Tuning a minibinder against a PTS EIIB domain

The target is a PTS EIIB type-2 domain-containing protein from Bacilli, and its sequence, possibly one domain of a larger protein, is: MNILTVCGMGSGSSLILKMNVDEILEAEGRDAEVEACDIGSVGAHSADLILATRDFKDPLEEYSVDKIFLGNVVDKVAIKKELDKYFEGKGN

The starting design is a 92-residue minibinder: SAAKRLKRERARTLIDILRNDARKMLAGDRSKEVKKVIGDAFEFLRQVAERVTPRLARFIKREEKKFLANIGKADEILDKIEKIFNKAVDNN

Folding the sequences together gives this model.
């Protein structure tokens, strides 16, 4: 499974989000690949799931990939809750 | 140990993000986006530091204040943070 974390140009927020997702997946024993990229590079990646902040909802609409939108890239509890919800729904 | 190596690698990544965004500020980019990334990176760095020792987290918080007060000394401050962070990880 390939997860893409997306931010504005300069990649700082997507890297921070990637690191939080990596920590959560490690703690849950999940085997997924996580890559960070900026919004301009999304089309060059193959992904099953995109994580981004809500500011990117409109620019990401053109991609049919599953999406999770977060309010805060350092809120590990909120990120975990959204990931857990996704993985439970995906298993349906 | 693998746990110590992961903490050092996460700290290095966060320090690289901070160095990059300090360079943006020195080049004149004082946007809310750059400031948010700096805040988020220091917040994550403090979280990792707290898992090592509370004393390290307090040190990081003090250095963050110096960083924000004088962006021209960012490289010096970040070099000090990395050195002290790695030493604390090695000793704990």
């Amino acid at each position: 499974m390939n997860i893409l974390t997306v931010c504005g140009m300069g990649s700082g927020s997507s890297l921070i989000l990637k690191m939080n997702v990596d920590e959560i997946l490690e703690a849950e024993g999940r085997d997924a690949e996580v890559e960070a990229c900026d919004i301009g590079s999304v089309g060059a990646h193959s992904a099953d799931l995109i994580l981004a902040t809500r500011d990117f909802k409109d620019p990401l609409e053109e991609y049919s990939v599953d999406k999770i939108f977060l309010g805060n890239v350092v809120d590990k509890v909120a990120i975990k809750k959204e990931l857990d919800k996704y993985f439970e729904g995906k298993g349906n | 140990s693998a746990a110590k190596r992961l903490k050092r690698e996460r700290a290095r990544t966060l320090i690289d993000i901070l160095r990059n965004d300090a360079r943006k500020m020195l080049a004149g980019d004082r946007s809310k986006e750059v400031k948010k990334v700096i805040g988020d990176a220091f917040e994550f760095l403090r979280q990792v530091a707290e898992r090592v020792t509370p004393r390290l987290a307090r040190f990081i918080k003090r250095e963050e204040k110096k960083f924000l007060a004088n962006i021209g000394k960012a490289d010096e401050i970040l070099d000090k943070i990395e050195k002290i962070f790695n030493k604390a990880v090695d000793n704990n």

The site centers on a helical stretch of the target carrying Gly12, Ser13, Leu15, Ile16, Met19, Asn20 and Glu23, flanked by loops that supply Gly10, Ser11, Val73 and Val74. The binder faces it with Arg10, Thr13, Leu14 and Ile17 on its first helix, and Val37, Asp40, Glu43, Phe44 and Arg51 on its second.

All structures and binding effects here are computed, and would take experiments to confirm. Each candidate makes one or more swaps in the best binder so far, called the baseline, and is compared with it.

In the variant with isoleucine 17 to lysine and phenylalanine 44 to tryptophan, the binder's predicted hold on the target is weaker. In the baseline, Ile17 rests against the target's Leu15, while Phe44 lies across its Met19, Asn20 and Glu23. The candidate has no reliable bound structure to inspect. A charge on a greasy patch or an oversized ring could each be responsible, and neither swap is kept.

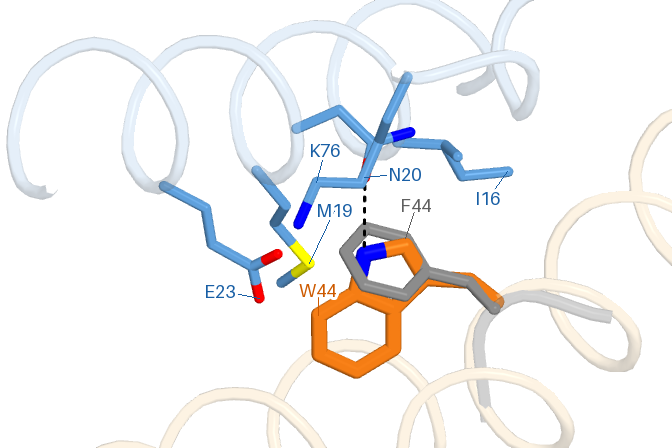
Phenylalanine 44 to tryptophan, with the old side chain in gray, the new one in orange, and target residues including Met19, Asn20 and Glu23 in blue. Each close-up shows one of several predicted models, with close polar atoms joined by dashes; only those that persist from model to model count as bonds in the text.

The next candidate pairs isoleucine 17 to alanine with arginine 51 to asparagine. It is predicted to bind far more weakly than the baseline, and its placement on the target is uncertain. Alanine probably falls short of the target's Leu15, and neutral asparagine cannot reproduce Arg51's salt bridge to the target's Glu23. The two costs cannot be separated here, and the baseline stands.

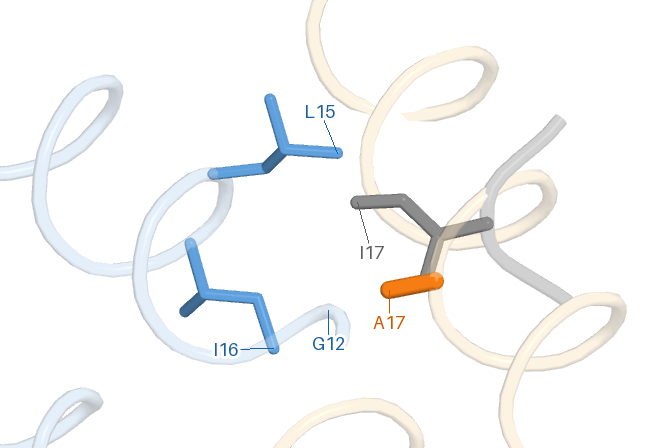
Isoleucine 17 to alanine, beside the target's Gly12, Leu15 and Ile16.

After leucine 6 to histidine, glutamate 33 to lysine and aspartate 40 to glutamate, predicted binding is about unchanged. His6 hydrogen bonds to the target's Glu26, which leucine only grazes, while Lys33 loses a faint contact with the target's Gly8. Glu40 gains a hydrogen bond to the target's Ser13 and stays against Val73, but no longer Val74. Elsewhere, the binder's Thr13 picks up the target's Leu15 and its Arg10 comes off the target's Met19. Gains and losses may cancel, and the candidate is set aside.

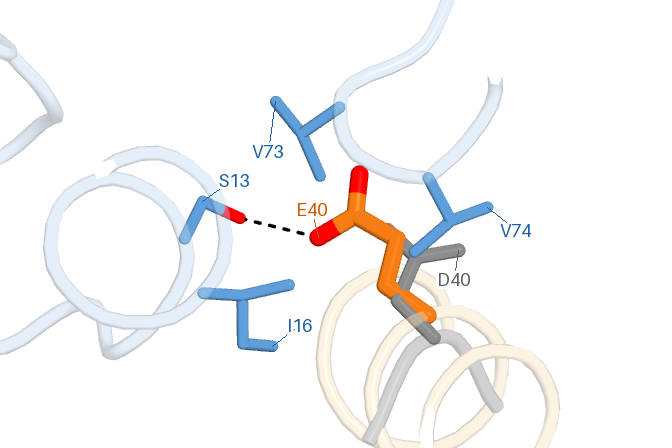
Aspartate 40 to glutamate, with the target's Ser13, Ile16, Val73 and Val74.

With arginine 51 to methionine alone, the binder's modelled hold is weaker. Methionine is long and flexible but uncharged, and the salt bridge with the target's Glu23 dwindles to a glancing contact. This suggests that the charge pairing matters, and Arg51 stays.

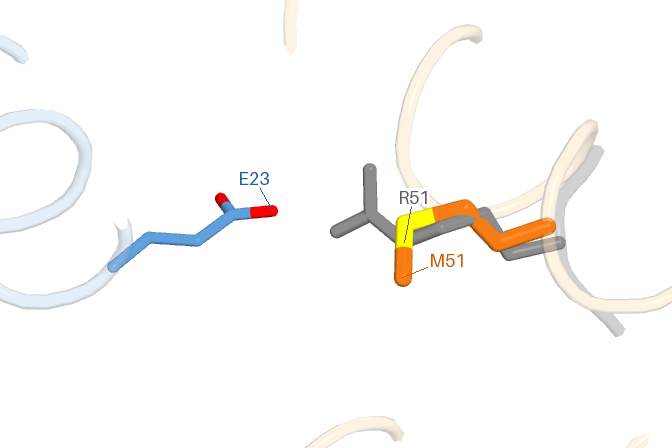
Arginine 51 to methionine, opposite the target's Glu23.

Another candidate combines valine 37 to phenylalanine with arginine 51 to tyrosine. It is expected to bind far more weakly than the baseline and is dropped. No dependable bound arrangement emerges, so the clues come from the old contacts. Val37 sits directly against the target's Gly12, where a ring may crowd the backbone, and tyrosine has no positive charge to offer the target's Glu23.

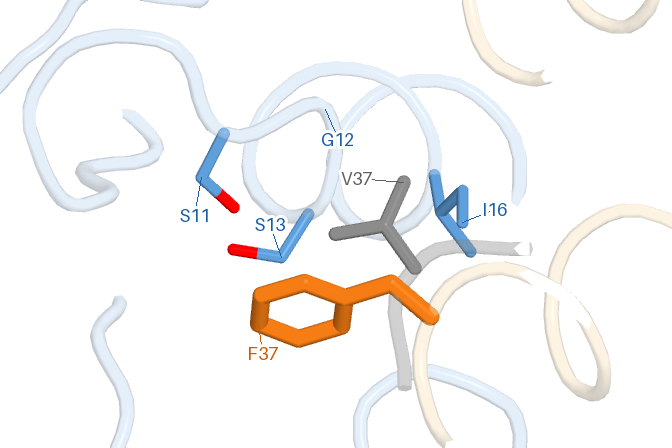
Valine 37 to phenylalanine, near the target's Ser11, Gly12 and Ser13.

After leucine 14 to asparagine and arginine 51 to histidine, computed binding is reduced. The baseline sets Leu14 against the target's Met19 and Arg51 against its Glu23, but the new contacts cannot be read with confidence. Polar asparagine seems a poor partner for methionine, and histidine is shorter than arginine and mostly neutral. Both swaps are left behind.

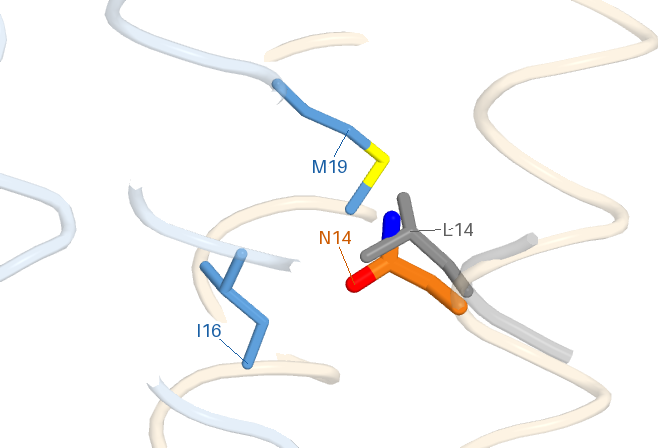
Leucine 14 to asparagine, with the target's Ile16 and Met19.

In the threonine 13 to tyrosine variant, the predicted hold is far weaker. The binder's Thr13 lies against the target's Met19, and with tyrosine there the model finds no convincing way to seat the binder. A likely reading is that the ring needs more room than the facing helices allow. Threonine remains.

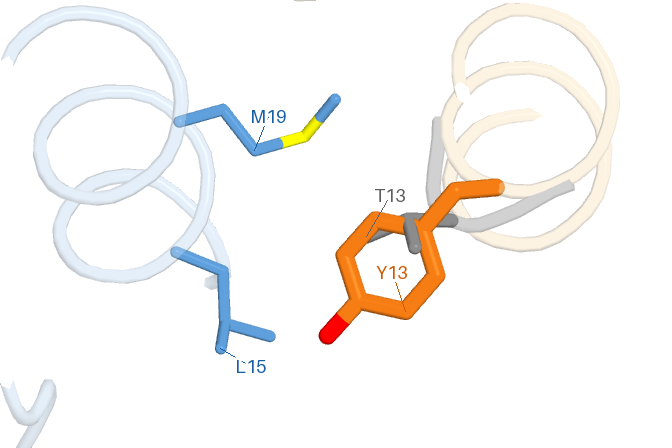
Threonine 13 to tyrosine, beside the target's Leu15 and Met19.

Next come threonine 13 to tryptophan and glutamate 33 to leucine. This binder is predicted to bind far more weakly than the baseline, again without a trustworthy bound structure. Glu33 only brushes the target's Gly8 in the baseline, and the tyrosine result points to crowding near the target's Met19, though the leucine may contribute too. The baseline is unchanged.

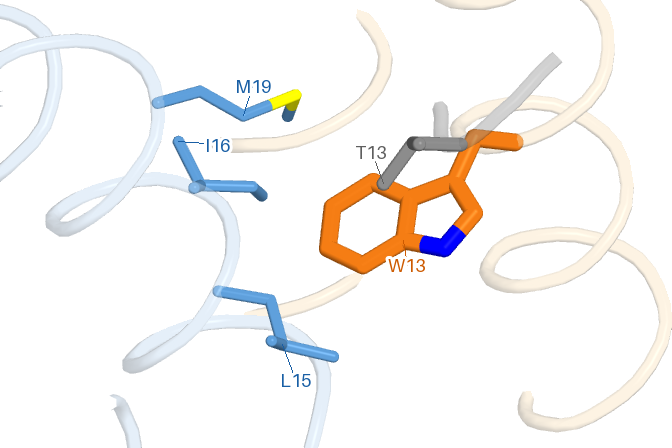
Threonine 13 to tryptophan, with the target's Leu15, Ile16 and Met19.

Following valine 37 to leucine, modelled binding stays about the same. Where valine meets the target's Gly12, leucine spreads over Ser11, Gly12 and Ser13, while the binder's Arg10 loses its salt bridge to the target's Glu26. That loss may offset the gain, or extra hydrocarbon may be worth little against such a polar patch. Valine stays in the baseline.

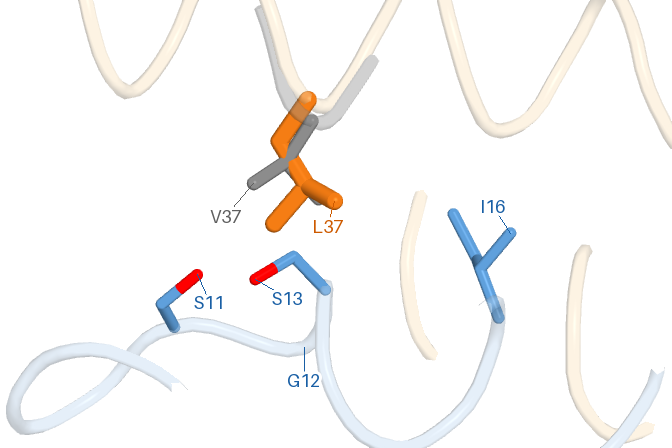
Valine 37 to leucine, near the target's Ser11, Gly12 and Ser13.

In the variant with aspartate 40 to glutamate and glutamate 43 to threonine, the predicted hold is stronger. Glu40, one carbon longer than aspartate, reaches a hydrogen bond with the target's Ser13 while still lying against Val73 and Val74. Thr43 preserves the contact that glutamate makes with the target's Val74. The new bond is a plausible cause, but it also appears in the earlier Glu40 candidate that comes out level, and neither swap is tested alone. Both enter the new baseline.

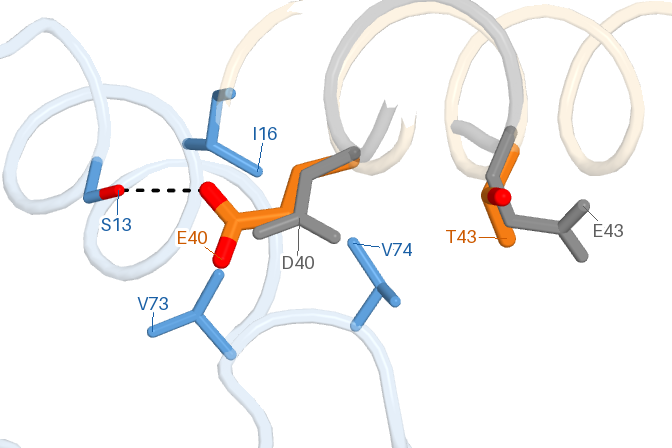
Aspartate 40 to glutamate and glutamate 43 to threonine, with the target's Ser13, Val73 and Val74.

The following candidate carries arginine 10 to tyrosine, lysine 24 to glutamine and phenylalanine 44 to leucine. It is computed to bind far more weakly than the baseline and is discarded. Before the swaps, Arg10 forms salt bridges with the target's Glu23 and Glu26, Lys24 hydrogen bonds to the backbone of the target's Gly10, and Phe44 covers the target's Met19, Asn20 and Glu23. Afterward the binder's position is unresolved. The lost charges and the lost ring could all play a part.

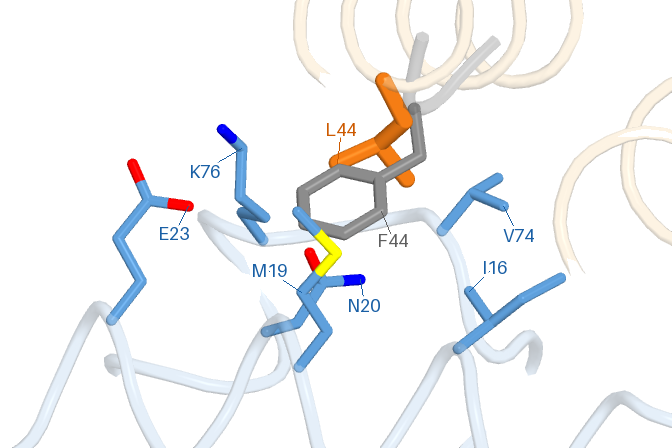
Phenylalanine 44 to leucine, among target residues including Ile16, Met19, Asn20 and Glu23.

After isoleucine 17 to valine and glutamate 40 to tyrosine, expected binding is reduced. Ile17 in this baseline nestles against the target's Leu15 and Ile16, which the shorter valine hardly reaches. Tyr40 leans on the target's Ser13, Ile16, Val73 and Val74 but lacks the hydrogen bond to Ser13. Its broader contact apparently fails to make up for one or both losses, so the baseline holds.

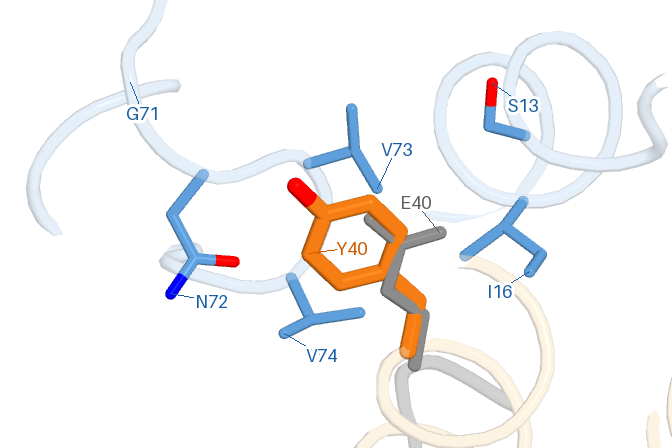
Glutamate 40 to tyrosine, with target residues including Ser13, Ile16, Val73 and Val74.

In the leucine 14 to valine variant, the binder's predicted hold is far stronger. Leucine sits firmly against the target's Met19, whereas valine only skims it. Meanwhile the binder's Ile17 gains contact with the target's Gly12, and its Arg10 stops resting on the target's Glu23. A smaller side chain may let the first helix settle more favorably, although the contacts alone do not explain so large a gain. Val14 joins the baseline.

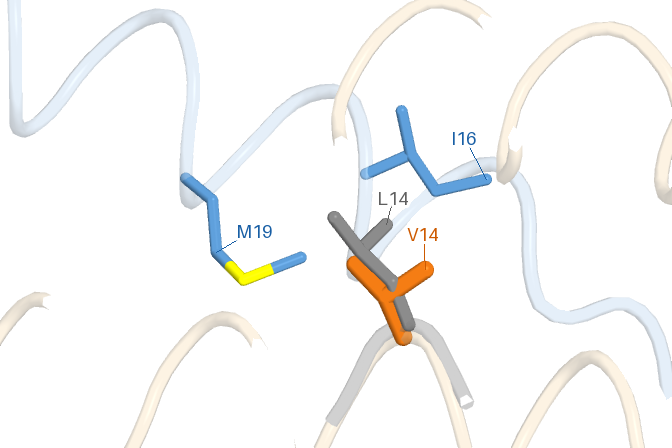
Leucine 14 to valine, beside the target's Ile16 and Met19.

Isoleucine 17 to asparagine is then tried by itself. This binder is predicted to bind far more weakly than the baseline. Isoleucine spans the target's Gly12, Leu15 and Ile16, and asparagine retains only Leu15. The binder's Arg10, Thr13 and Glu40 gain contacts with the target's Glu23, Leu15 and Ile16, respectively, without rescuing it. This patch appears to need a hydrophobic partner, and Ile17 is retained.

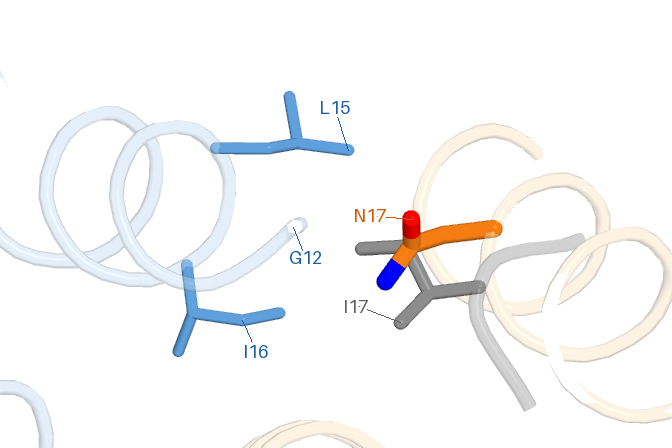
Isoleucine 17 to asparagine, with the target's Gly12, Leu15 and Ile16.

After glutamate 33 to asparagine and glutamate 40 to tyrosine, modelled binding is reduced. In the current baseline, Glu33 hydrogen bonds to the target's Ser11 and Glu40 to its Ser13. Asn33 scarcely reaches its serine, and Tyr40 keeps only the contacts with the target's Val73 and Val74. Carboxylates are good acceptors for serine hydroxyls, so losing either bond could account for the decline. Neither swap goes forward.

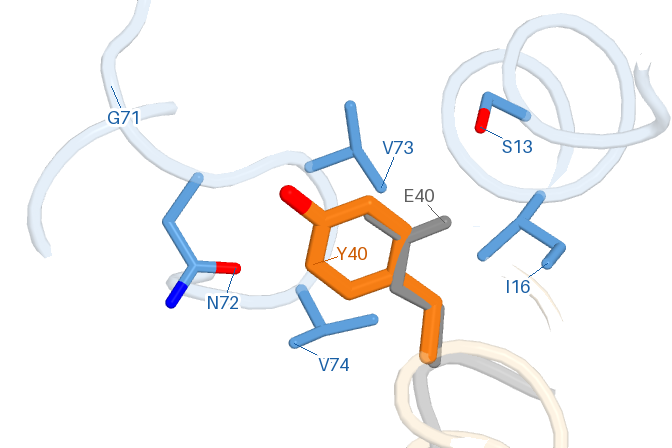
Glutamate 40 to tyrosine, near the target's Ser13, Ile16 and Gly71 through Val74.

With arginine 10 to glutamine, valine 37 to aspartate and threonine 43 to glutamate, the computed hold is stronger. Gln10 stays against the target's Met19 and trades a salt bridge with Glu26 for a hydrogen bond to Glu23. Val37 has only light contacts in this baseline, whereas Asp37 tucks against the target's Ser11 and hydrogen bonds to both that serine and the backbone of Gly12. Glu43 restores the starting residue and still meets the target's Val74.

The neighbors adjust as well. The binder's Thr13 gains the target's Leu15, while its Glu33, Glu40 and Phe44 give up their links to the target's Ser11, Val74 and Glu23, respectively. A short carboxylate plausibly suits the hydroxyl and backbone groups around that serine, but the credit cannot be assigned to one swap. All three pass into the baseline.

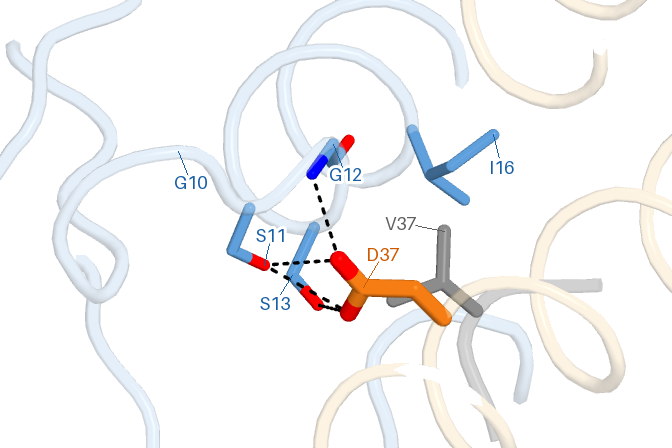
Valine 37 to aspartate, with the target's Gly10, Ser11, Gly12 and Ser13.

Another candidate joins lysine 24 to threonine with phenylalanine 44 to methionine. It is expected to bind more weakly than the baseline. The short Thr24 loses lysine's hydrogen bond to the backbone of the target's Gly10. Met44 covers the target's Ile16, Met19 and Asn20 just as phenylalanine does, and the binder's Val14 gains contact with the target's Met19. The missing bond is the visible cost, though a flexible chain may also fill the space less well than a ring. Lys24 and Phe44 stay.

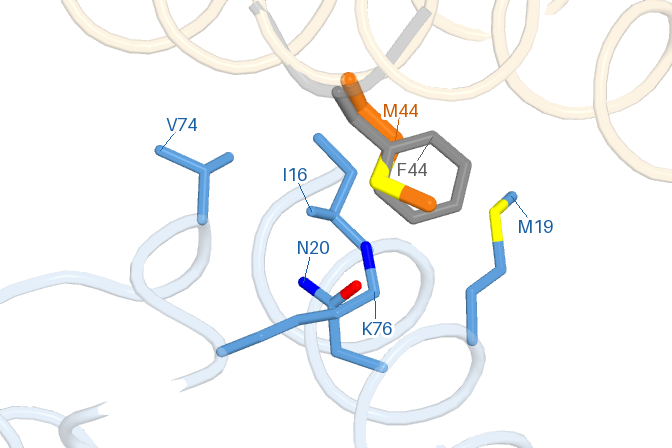
Phenylalanine 44 to methionine, among target residues including Ile16, Met19 and Asn20.

After alanine 41 to valine, predicted binding is sharply reduced. Ala41, on the binder's second helix, only just meets the target's Ile16. Valine presses against it, and the binder's Ile17 loses its own contact with that residue. The added bulk seems to displace a more useful interaction, and alanine is kept.

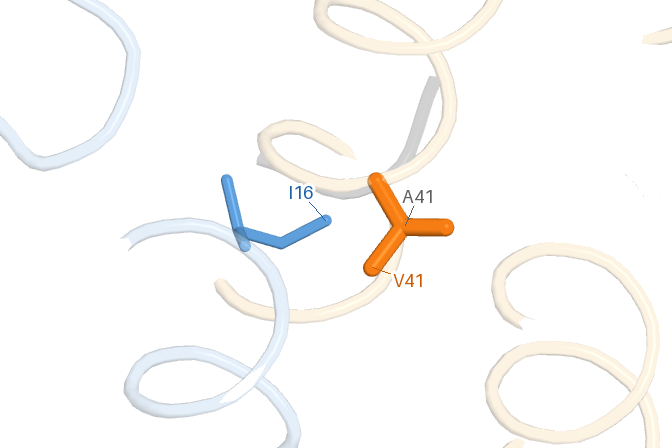
Alanine 41 to valine, opposite the target's Ile16.

The best design overall carries arginine 10 to glutamine, leucine 14 to valine, valine 37 to aspartate and aspartate 40 to glutamate, with position 43 back at its original glutamate. It has a confidently modelled interface and is predicted to bind far more strongly than the start. Its sequence is: SAAKRLKREQARTVIDILRNDARKMLAGDRSKEVKKDIGEAFEFLRQVAERVTPRLARFIKREEKKFLANIGKADEILDKIEKIFNKAVDNN

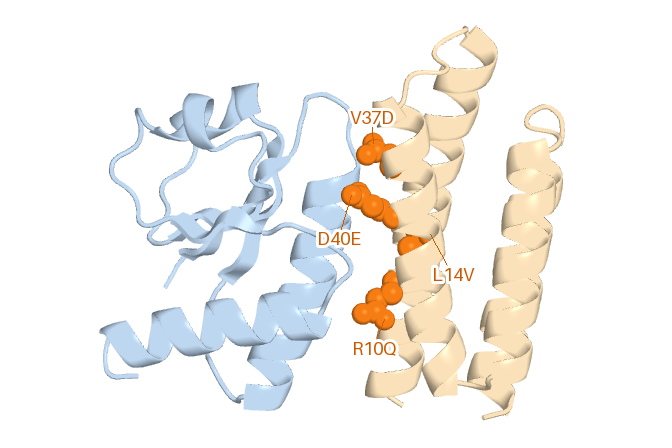
The whole final complex, with the target in pale blue, the binder in pale orange and the side chains that differ from the start as orange spheres.

Against this target, the predictions favor a closely fitted, largely hydrophobic center. The binder's Ile17 covers the target's Gly12, Leu15 and Ile16, and its Phe44 covers the target's Ile16, Met19 and Asn20. Every candidate replacing either fares worse, though Phe44 is never changed alone. Around them, compact binder side chains do best: threonine at 13, valine at 14 and alanine at 41.

At the edges, the predictions favor polar partners of suitable reach. The binder's Asp37 and Glu40 offer carboxylates to the target's Ser11 through Ser13, and its Gln10 and Arg51 engage the target's Glu23. The binder's Lys24 and Gln47 hydrogen bond to the target's backbone at Gly10 and Val74, and either glutamate or threonine at binder position 43 can rest on that valine. Among these edge residues, only Arg51 has its value supported by a lone swap. The changes to avoid in the binder, on these predictions, are aromatic rings at 13, extra bulk at 41, a smaller or polar residue at 17 and loss of the positive charge at 51, with tyrosine at 40 also suspect.